Interviewer: The target is an ester cyclase from the Terrabacteria group: MPAEESKAVIRRFYELLKEYWRTGNVDLFDEVVSPSVVHHGPGLPSDMAGLKQVLPMFRAAFPDMRVTFEEMIAEGDVVADRITVHATHQGEMMGIPASGRRVRFTEIHIARVEGGKIVERWSEWDELGLLQQIGAIPSPAGSRS

The starting design is a 70-residue minibinder: SLSLMSAFWILSQFAKNNSDEETRELLKDAKDYLREKFKEKGWSDEEIEEILESFDEFVEYLLAKKRANQ

The two are predicted to dock like this:
């Protein structure tokens, strides 16, 4: 698949992510995510059904979430992107009670696209930074109040 | 594999459906796993134990919350 077409699929995925956050409709992702997708992310489900089950928890915890698109590069059917997530911790996340704190953290994703759909995706993000910002794990000594 | 966020999630779900003693046993096992994972990544013992102390505090929160709801 030409790199331009692969990048267009990833741009559409992030448009649908914004719409999912607005509507709560997880089935929007079916347009650009294969039903047989394999996901690789720390502590997240690897399949479509599992991903659709955990997304609502994140939406409920971070109802004002938005993404800043920083970088996207592609070669053939593989796309890498770097984004910044902005949100406020307003609901329970992974059993952690809402802190009311603003959060800002980065993610890097690699996706492989076949037939206009994401078939495999790798995700890495600043998990420790997120947990420190919401107060679940202490920040470095200089950051404590 | 077990991540920091998934450890919070697993402990939270387990505490709801199991005894306090069983939850503390799972906490011990989770801490042992995470300790070895972070040692492999080159973290110092001090950094690791500070993170693991947060899980002790989290489990005490979960158990107190469960008692308040009874």
């Amino acid at each position: 698949m030409p790199a331009e077409e692969s990048k267009a699929v990833i741009r559409r995925f992030y448009e649908l992510l914004k719409e999912y956050w607005r509507t709560g409709n997880v089935d929007l992702f079916d347009e650009v995510v294969s039903p047989s997708v394999v996901h690789h992310g720390p502590g997240l489900p690897s399949d479509m059904a599992g991903l659709k089950q955990v997304l609502p928890m994140f939406r409920a915890a971070f109802p004002d979430m938005r993404v800043t698109f920083e970088e996207m590069i592609a070669e053939g059917d593989v796309v890498a992107d770097r984004i910044t997530v902005h949100a406020t911790h307003q609901g329970e996340m992974m059993g952690i009670p809402a802190s009311g704190r603003r959060v800002r953290f980065t993610e890097i994703h690699i996706a492989r696209v076949e037939g206009g759909k994401i078939v495999e995706r790798w995700s890495e993000w600043d998990e420790l930074g997120l947990l420190q910002q919401i107060g679940a794990i202490p920040s470095p000594a200089g950051s404590r109040s | 594999s077990l991540s920091l966020m998934s450890a919070f999630w697993i402990l939270s779900q387990f505490a709801k459906n199991n005894s306090d003693e069983e939850t503390r046993e799972l906490l011990k096992d989770a801490k042992d796993y995470l300790r070895e994972k972070f040692k492999e990544k080159g973290w110092s013992d001090e950094e690791i134990e500070e993170i693991l102390e947060s899980f002790d505090e989290f489990v005490e929160y979960l158990l107190a919350k469960k008692r308040a709801n009874q």

Where do they meet?

Designer: Mainly along the binder's first and third helices, which cover a largely hydrophobic target surface including Met94, Ile96, Leu131 and Ile137. Target Glu127 and Glu92 offer polar partners. All structures and outcomes here are computed, with no measured affinities behind them. Each step edits the incumbent, the best binder so far.

Interviewer: With M5Y and W43Q, does the binder hold on any differently?

Designer: Yes, its predicted hold is far weaker. Binder Tyr5 hydrogen-bonds to target Trp125 but loses methionine's contact with target Phe58, while Gln43, in a binder loop, gives up most packing against target Leu128. Either loss could matter.

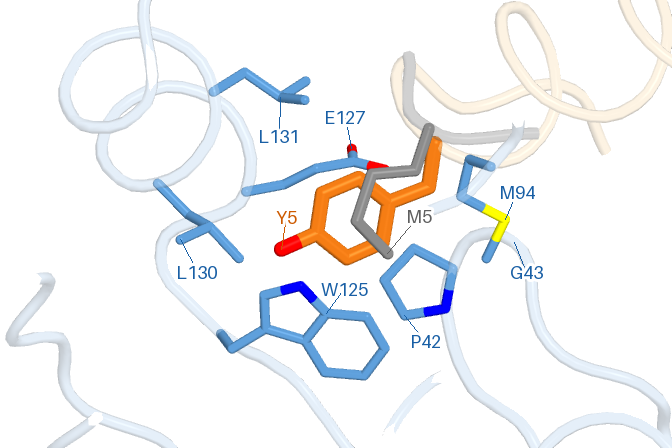
M5Y, old side chain gray and new orange, with target residues including Trp125 and Glu127 in blue. Here and below, any dashes link polar atoms that lie close in one sampled model; the text follows the consensus of the predictions, so the two can differ.

Interviewer: Do E50H, F58L and L62Q improve binding?

Designer: No, predicted binding is much worse. Binder Leu58 still meets target Gly95 and Ile96, His50 packs against target Pro138, and Gln62 hydrogen-bonds to target Gly95's backbone. But binder Leu4 and Met5 lose some packing, which may outweigh those gains.

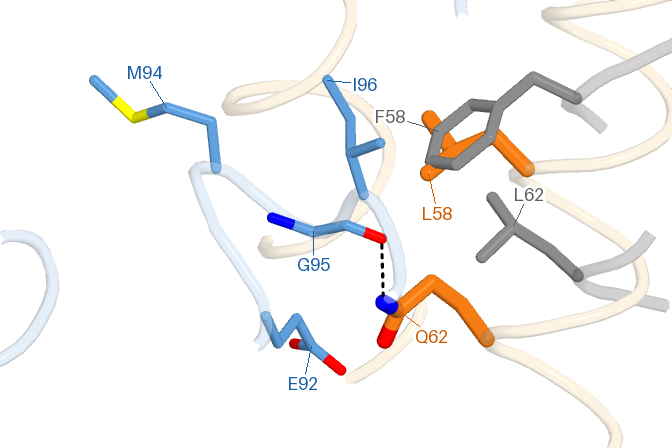
F58L and L62Q beside target Gly95 and Ile96.

Interviewer: Is the L4M, M5L, W43G variant predicted to bind more strongly?

Designer: No, it appears weaker. Binder position 4 loses target Ile137, position 5 loses target Phe58 and Leu131, and position 43 loses target Leu128. Thinner hydrophobic coverage is a plausible cause.

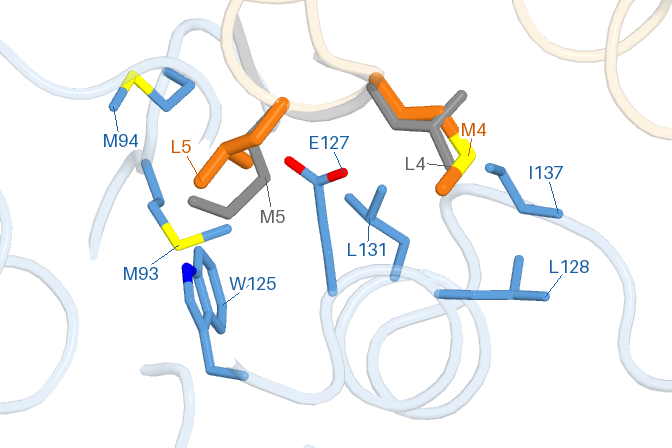
M5L and L4M near target Trp125, Glu127 and Leu131.

Interviewer: How do F8L, E50K and S54K look for binding?

Designer: Very poor in the prediction, with no reliable pose. Binder Phe8 had contacted target Ile96, Leu131, Ala136 and Ile137. Leucine may underfill that patch, and a lysine replacing binder Ser54 may sit badly against hydrophobic target Ile137.

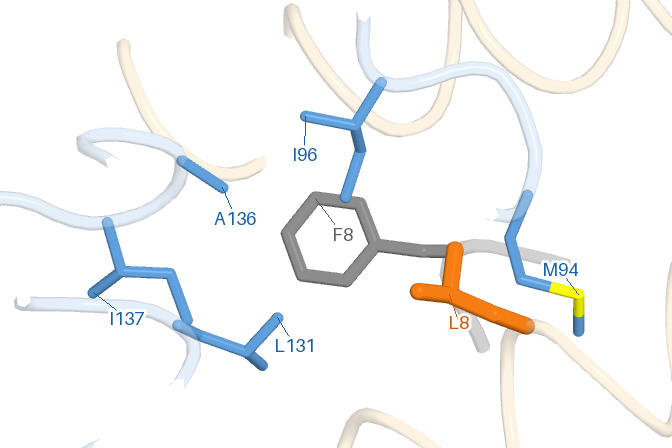
F8L amid target Ile96, Leu131 and Ile137.

Interviewer: Would F8M, E50L and K65R outcompete the incumbent?

Designer: No, the variant is expected to lose heavily, and its placement is uncertain. Arginine keeps the charge that paired binder Lys65 with target Glu92, so suspicion leans toward the lost ring of binder Phe8, without proof.

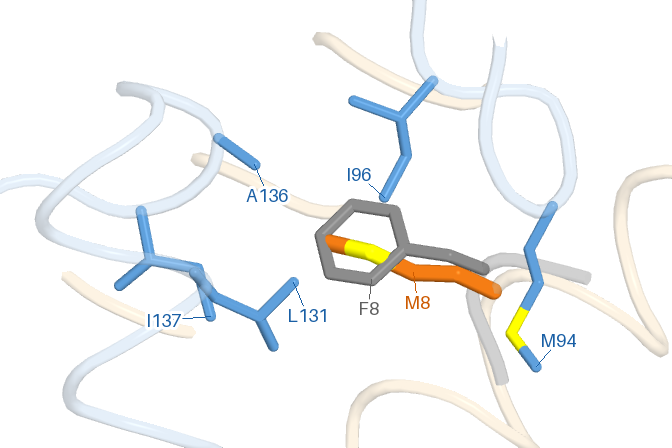
F8M with target Ile96, Leu131 and Ala136.

Interviewer: Do W9Y, I51V and S54A change the hold?

Designer: Not really; predicted binding is about the same, so the incumbent stays. Binder Tyr9 keeps target Met94 and trades target Val54 for Met57. The smaller binder Val51 and Ala54 still reach target Ile137, suggesting some tolerance here.

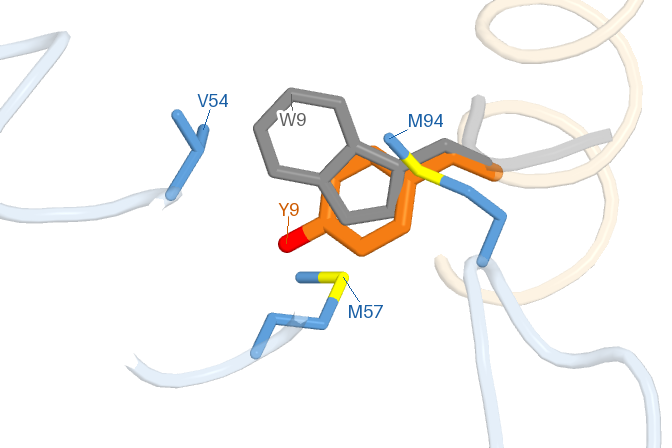
W9Y near target Val54, Met57 and Met94.

Interviewer: Do S3N, L4K and L62Y improve binding?

Designer: No, modelled binding is far worse, without a dependable pose. Binder Ser3 had hydrogen-bonded to target Glu127, and Leu4 lay against target Leu128, Leu131 and Ile137, where a charge is probably costly to bury.

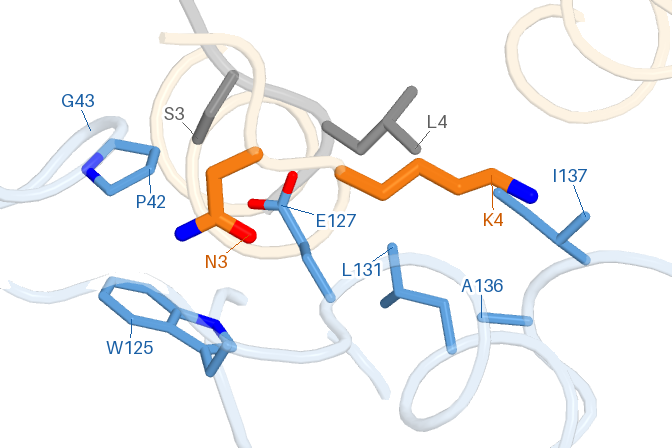
L4K and S3N, overlaid on the earlier pose, near target Glu127 and Leu131.

Interviewer: Is the M5L, W9G variant predicted to bind more strongly?

Designer: Yes, it appears stronger and becomes the incumbent. Binder Leu5 trades target Leu131 for Met93, keeping target Phe58, Met94, Trp125 and Glu127. Binder Gly9 loses target Val54 and only grazes Met94. Leucine also featured in an earlier loser, so context may matter: perhaps removing tryptophan lets it settle better.

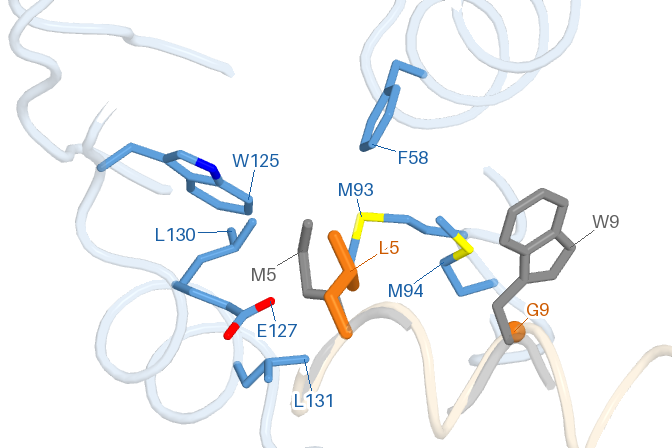
M5L and W9G with target Phe58, Met93 and Met94.

Interviewer: How do F8S, K16N and K65Y look?

Designer: Poor; predicted binding deteriorates sharply, and no clear pose emerges. Serine probably cannot replace binder Phe8's hydrophobic bulk, and tyrosine cannot form the salt bridge to target Glu92. Binder Lys16 had no stable contact.

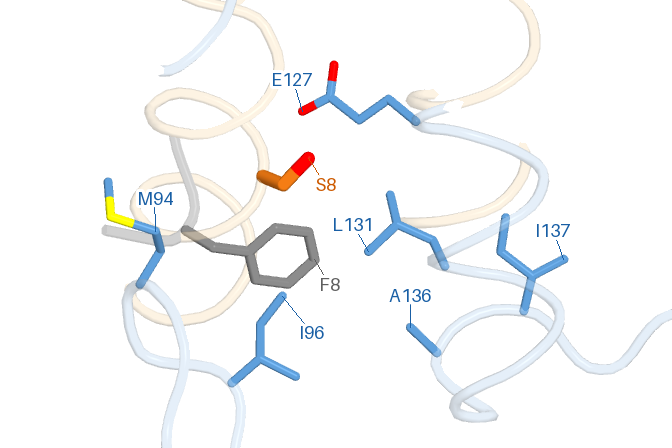
F8S facing target Ile96, Leu131 and Ile137.

Interviewer: Would S1N, L4K and Y61G outcompete the incumbent?

Designer: No, the prediction is a heavy loss, with the pose unresolved. Lysine again replaces binder Leu4 in hydrophobic surroundings, and glycine removes the ring resting on target Pro97. Both could hurt.

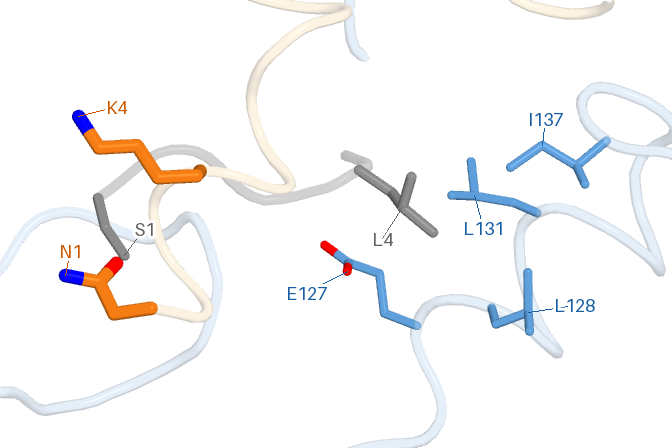
L4K and S1N, overlaid on the earlier pose, with target Leu128 and Leu131.

Interviewer: With L5A and F58Y, is the hold any different?

Designer: Yes, it is predicted to be far weaker, with no trustworthy placement. Alanine likely falls short of target Met93 and Trp125, while tyrosine adds a hydroxyl that may not suit the surface at target Gly95 and Ile96.

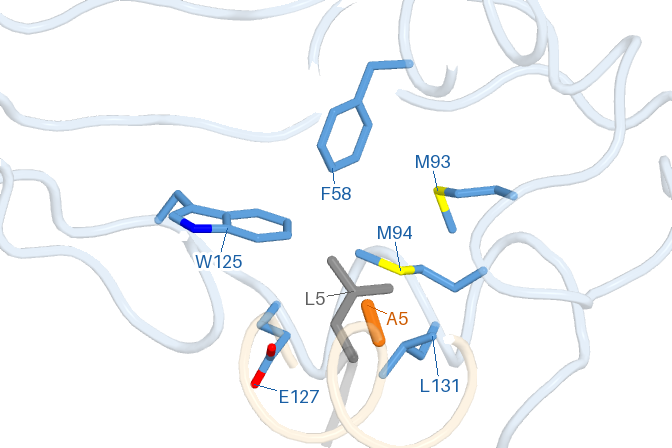
L5A, overlaid on the earlier pose, near target Met93 and Trp125.

Interviewer: Do S6A, E50D and F58M improve binding?

Designer: No, computed binding is much worse and the pose uncertain. Binder Ser6 had touched target Gly43, and Glu50 target Pro138. Losing binder Phe58's flat ring against target Gly95 and Ile96 may matter more, though it isn't isolated.

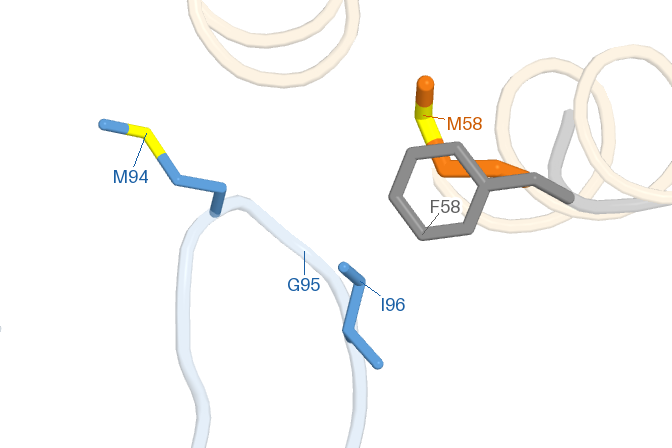
F58M beside target Met94, Gly95 and Ile96.

Interviewer: Is the L5H, F8V, G9W variant predicted to bind more strongly?

Designer: No, it appears far weaker and cannot be placed reliably. Restoring binder Trp9 doesn't seem to offset a more polar residue at position 5 and a smaller one at 8, both formerly in hydrophobic contact.

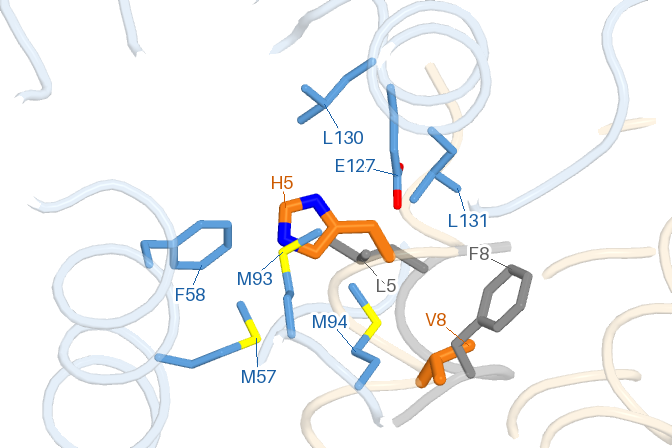
L5H and F8V near target Phe58, Met94 and Leu131.

Interviewer: How do S12I, F58L and Y61E look?

Designer: Very poor, with predicted binding far lower and no settled pose. The binder loses both rings along target Gly95, Ile96 and Pro97, and isoleucine might crowd target Met94, which binder Ser12 only brushed.

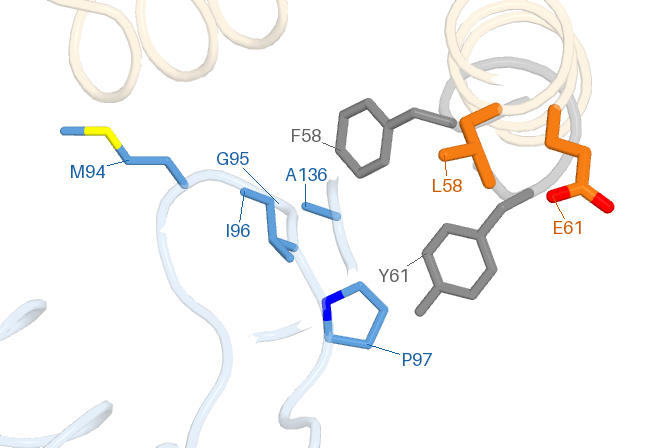
F58L and Y61E along target Gly95, Ile96 and Pro97.

Interviewer: Would S3A, L4M and F8M outcompete the incumbent?

Designer: No, they are expected to lose badly, with no convincing pose. Alanine removes binder Ser3's hydroxyl beside target Glu127, and flexible methionines may fit around target Leu131 less snugly than leucine and phenylalanine.

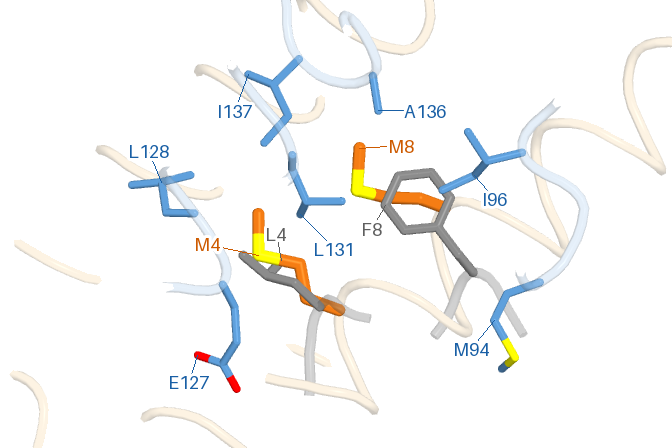
F8M and L4M around target Leu131 and Ile137.

Interviewer: Do L2F, L34I and K37E alter the hold?

Designer: Yes, this variant is predicted to hold on better and becomes the incumbent. Binder Phe2 now skims target Pro42, while positions 34 and 37, in the binder's second helix, make no lasting target contact. The contacts don't explain the gain.

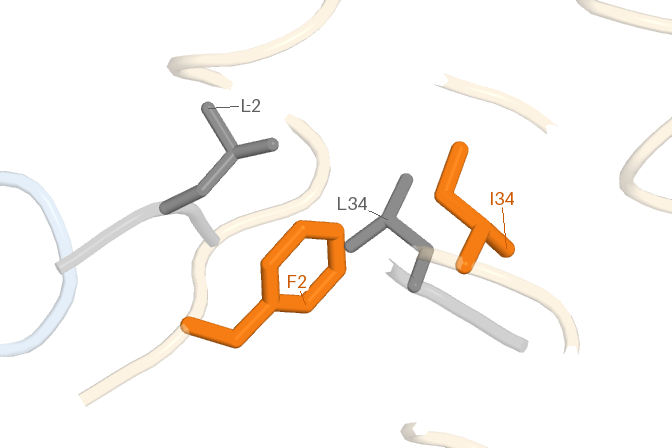
L2F and L34I, with no target residue close enough to draw.

Interviewer: Do S6A and E36R improve binding?

Designer: No, the prediction is roughly neutral, so neither is kept. Binder position 6 swaps a hydrogen bond to target Gly43's backbone for packing, suggesting that bond is dispensable. Binder Arg36 stays off the interface, and Trp43 picks up target Arg144.

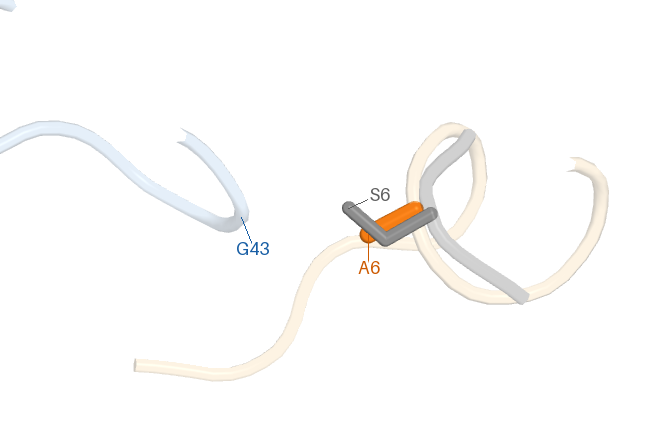
S6A beside target Gly43.

Interviewer: Is the S3A, F8Q, F58Y variant predicted to bind more strongly?

Designer: No, it appears much weaker, and its pose is unclear. Glutamine puts a polar amide where binder Phe8 met target Ile96 and Leu131, a likely penalty, though the other edits may contribute.

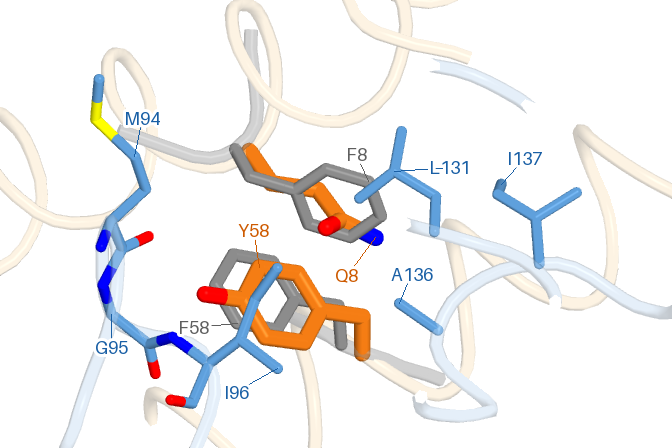
F8Q and F58Y, overlaid on the earlier pose, near target Ile96 and Leu131.

Interviewer: How do A7L, Y33E and E49Q look?

Designer: Promising: predicted binding improves, and all are kept. These positions, one in each binder helix, make no persistent target contact before or after, and binder Leu5 even loses its backbone hydrogen bond to target Glu127. The contacts leave this improvement unexplained.

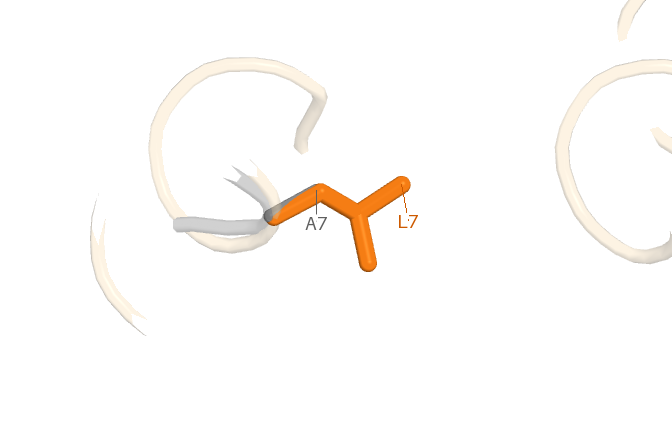
A7L, with no target residue near enough to show.

Interviewer: Which design is best overall?

Designer: The one carrying L2F, M5L, A7L, W9G, Y33E, L34I, K37E and E49Q, predicted to bind far better than the start, with a confidently modelled interface: SFSLLSLFGILSQFAKNNSDEETRELLKDAKDEIREEFKEKGWSDEEIQEILESFDEFVEYLLAKKRANQ

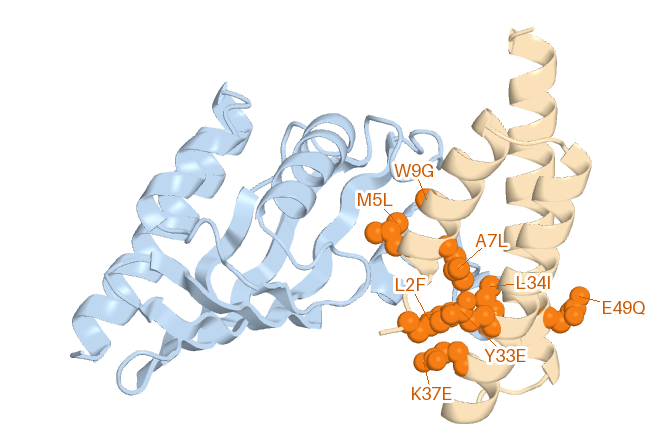
The final complex, target pale blue and binder pale orange, with side chains that differ from the start as orange spheres.

Interviewer: What does this target want from a binder?

Designer: The predictions favor a hydrophobic face on the binder's first helix: Leu4 against target Leu131, Leu5 against target Phe58, Met93, Met94 and Trp125, and Phe8 among target Ile96, Leu131, Ala136 and Ile137. On the third helix, they favor the rings of binder Phe58 and Tyr61 along the target's Gly95 to Pro97 loop.

Around that core, binder Ser3 and the Leu4 backbone hydrogen-bond to target Glu127, binder Lys65 pairs with target Glu92, and binder Trp43 covers target Leu128. Binder positions 6, 9, 51 and 54 appear to tolerate smaller side chains.

The predictions argue against lysine at binder position 4, tiny or polar residues at 5, and replacing Phe8 or Phe58. Those edits always come with others, so each warning is an inference from a recurring pattern.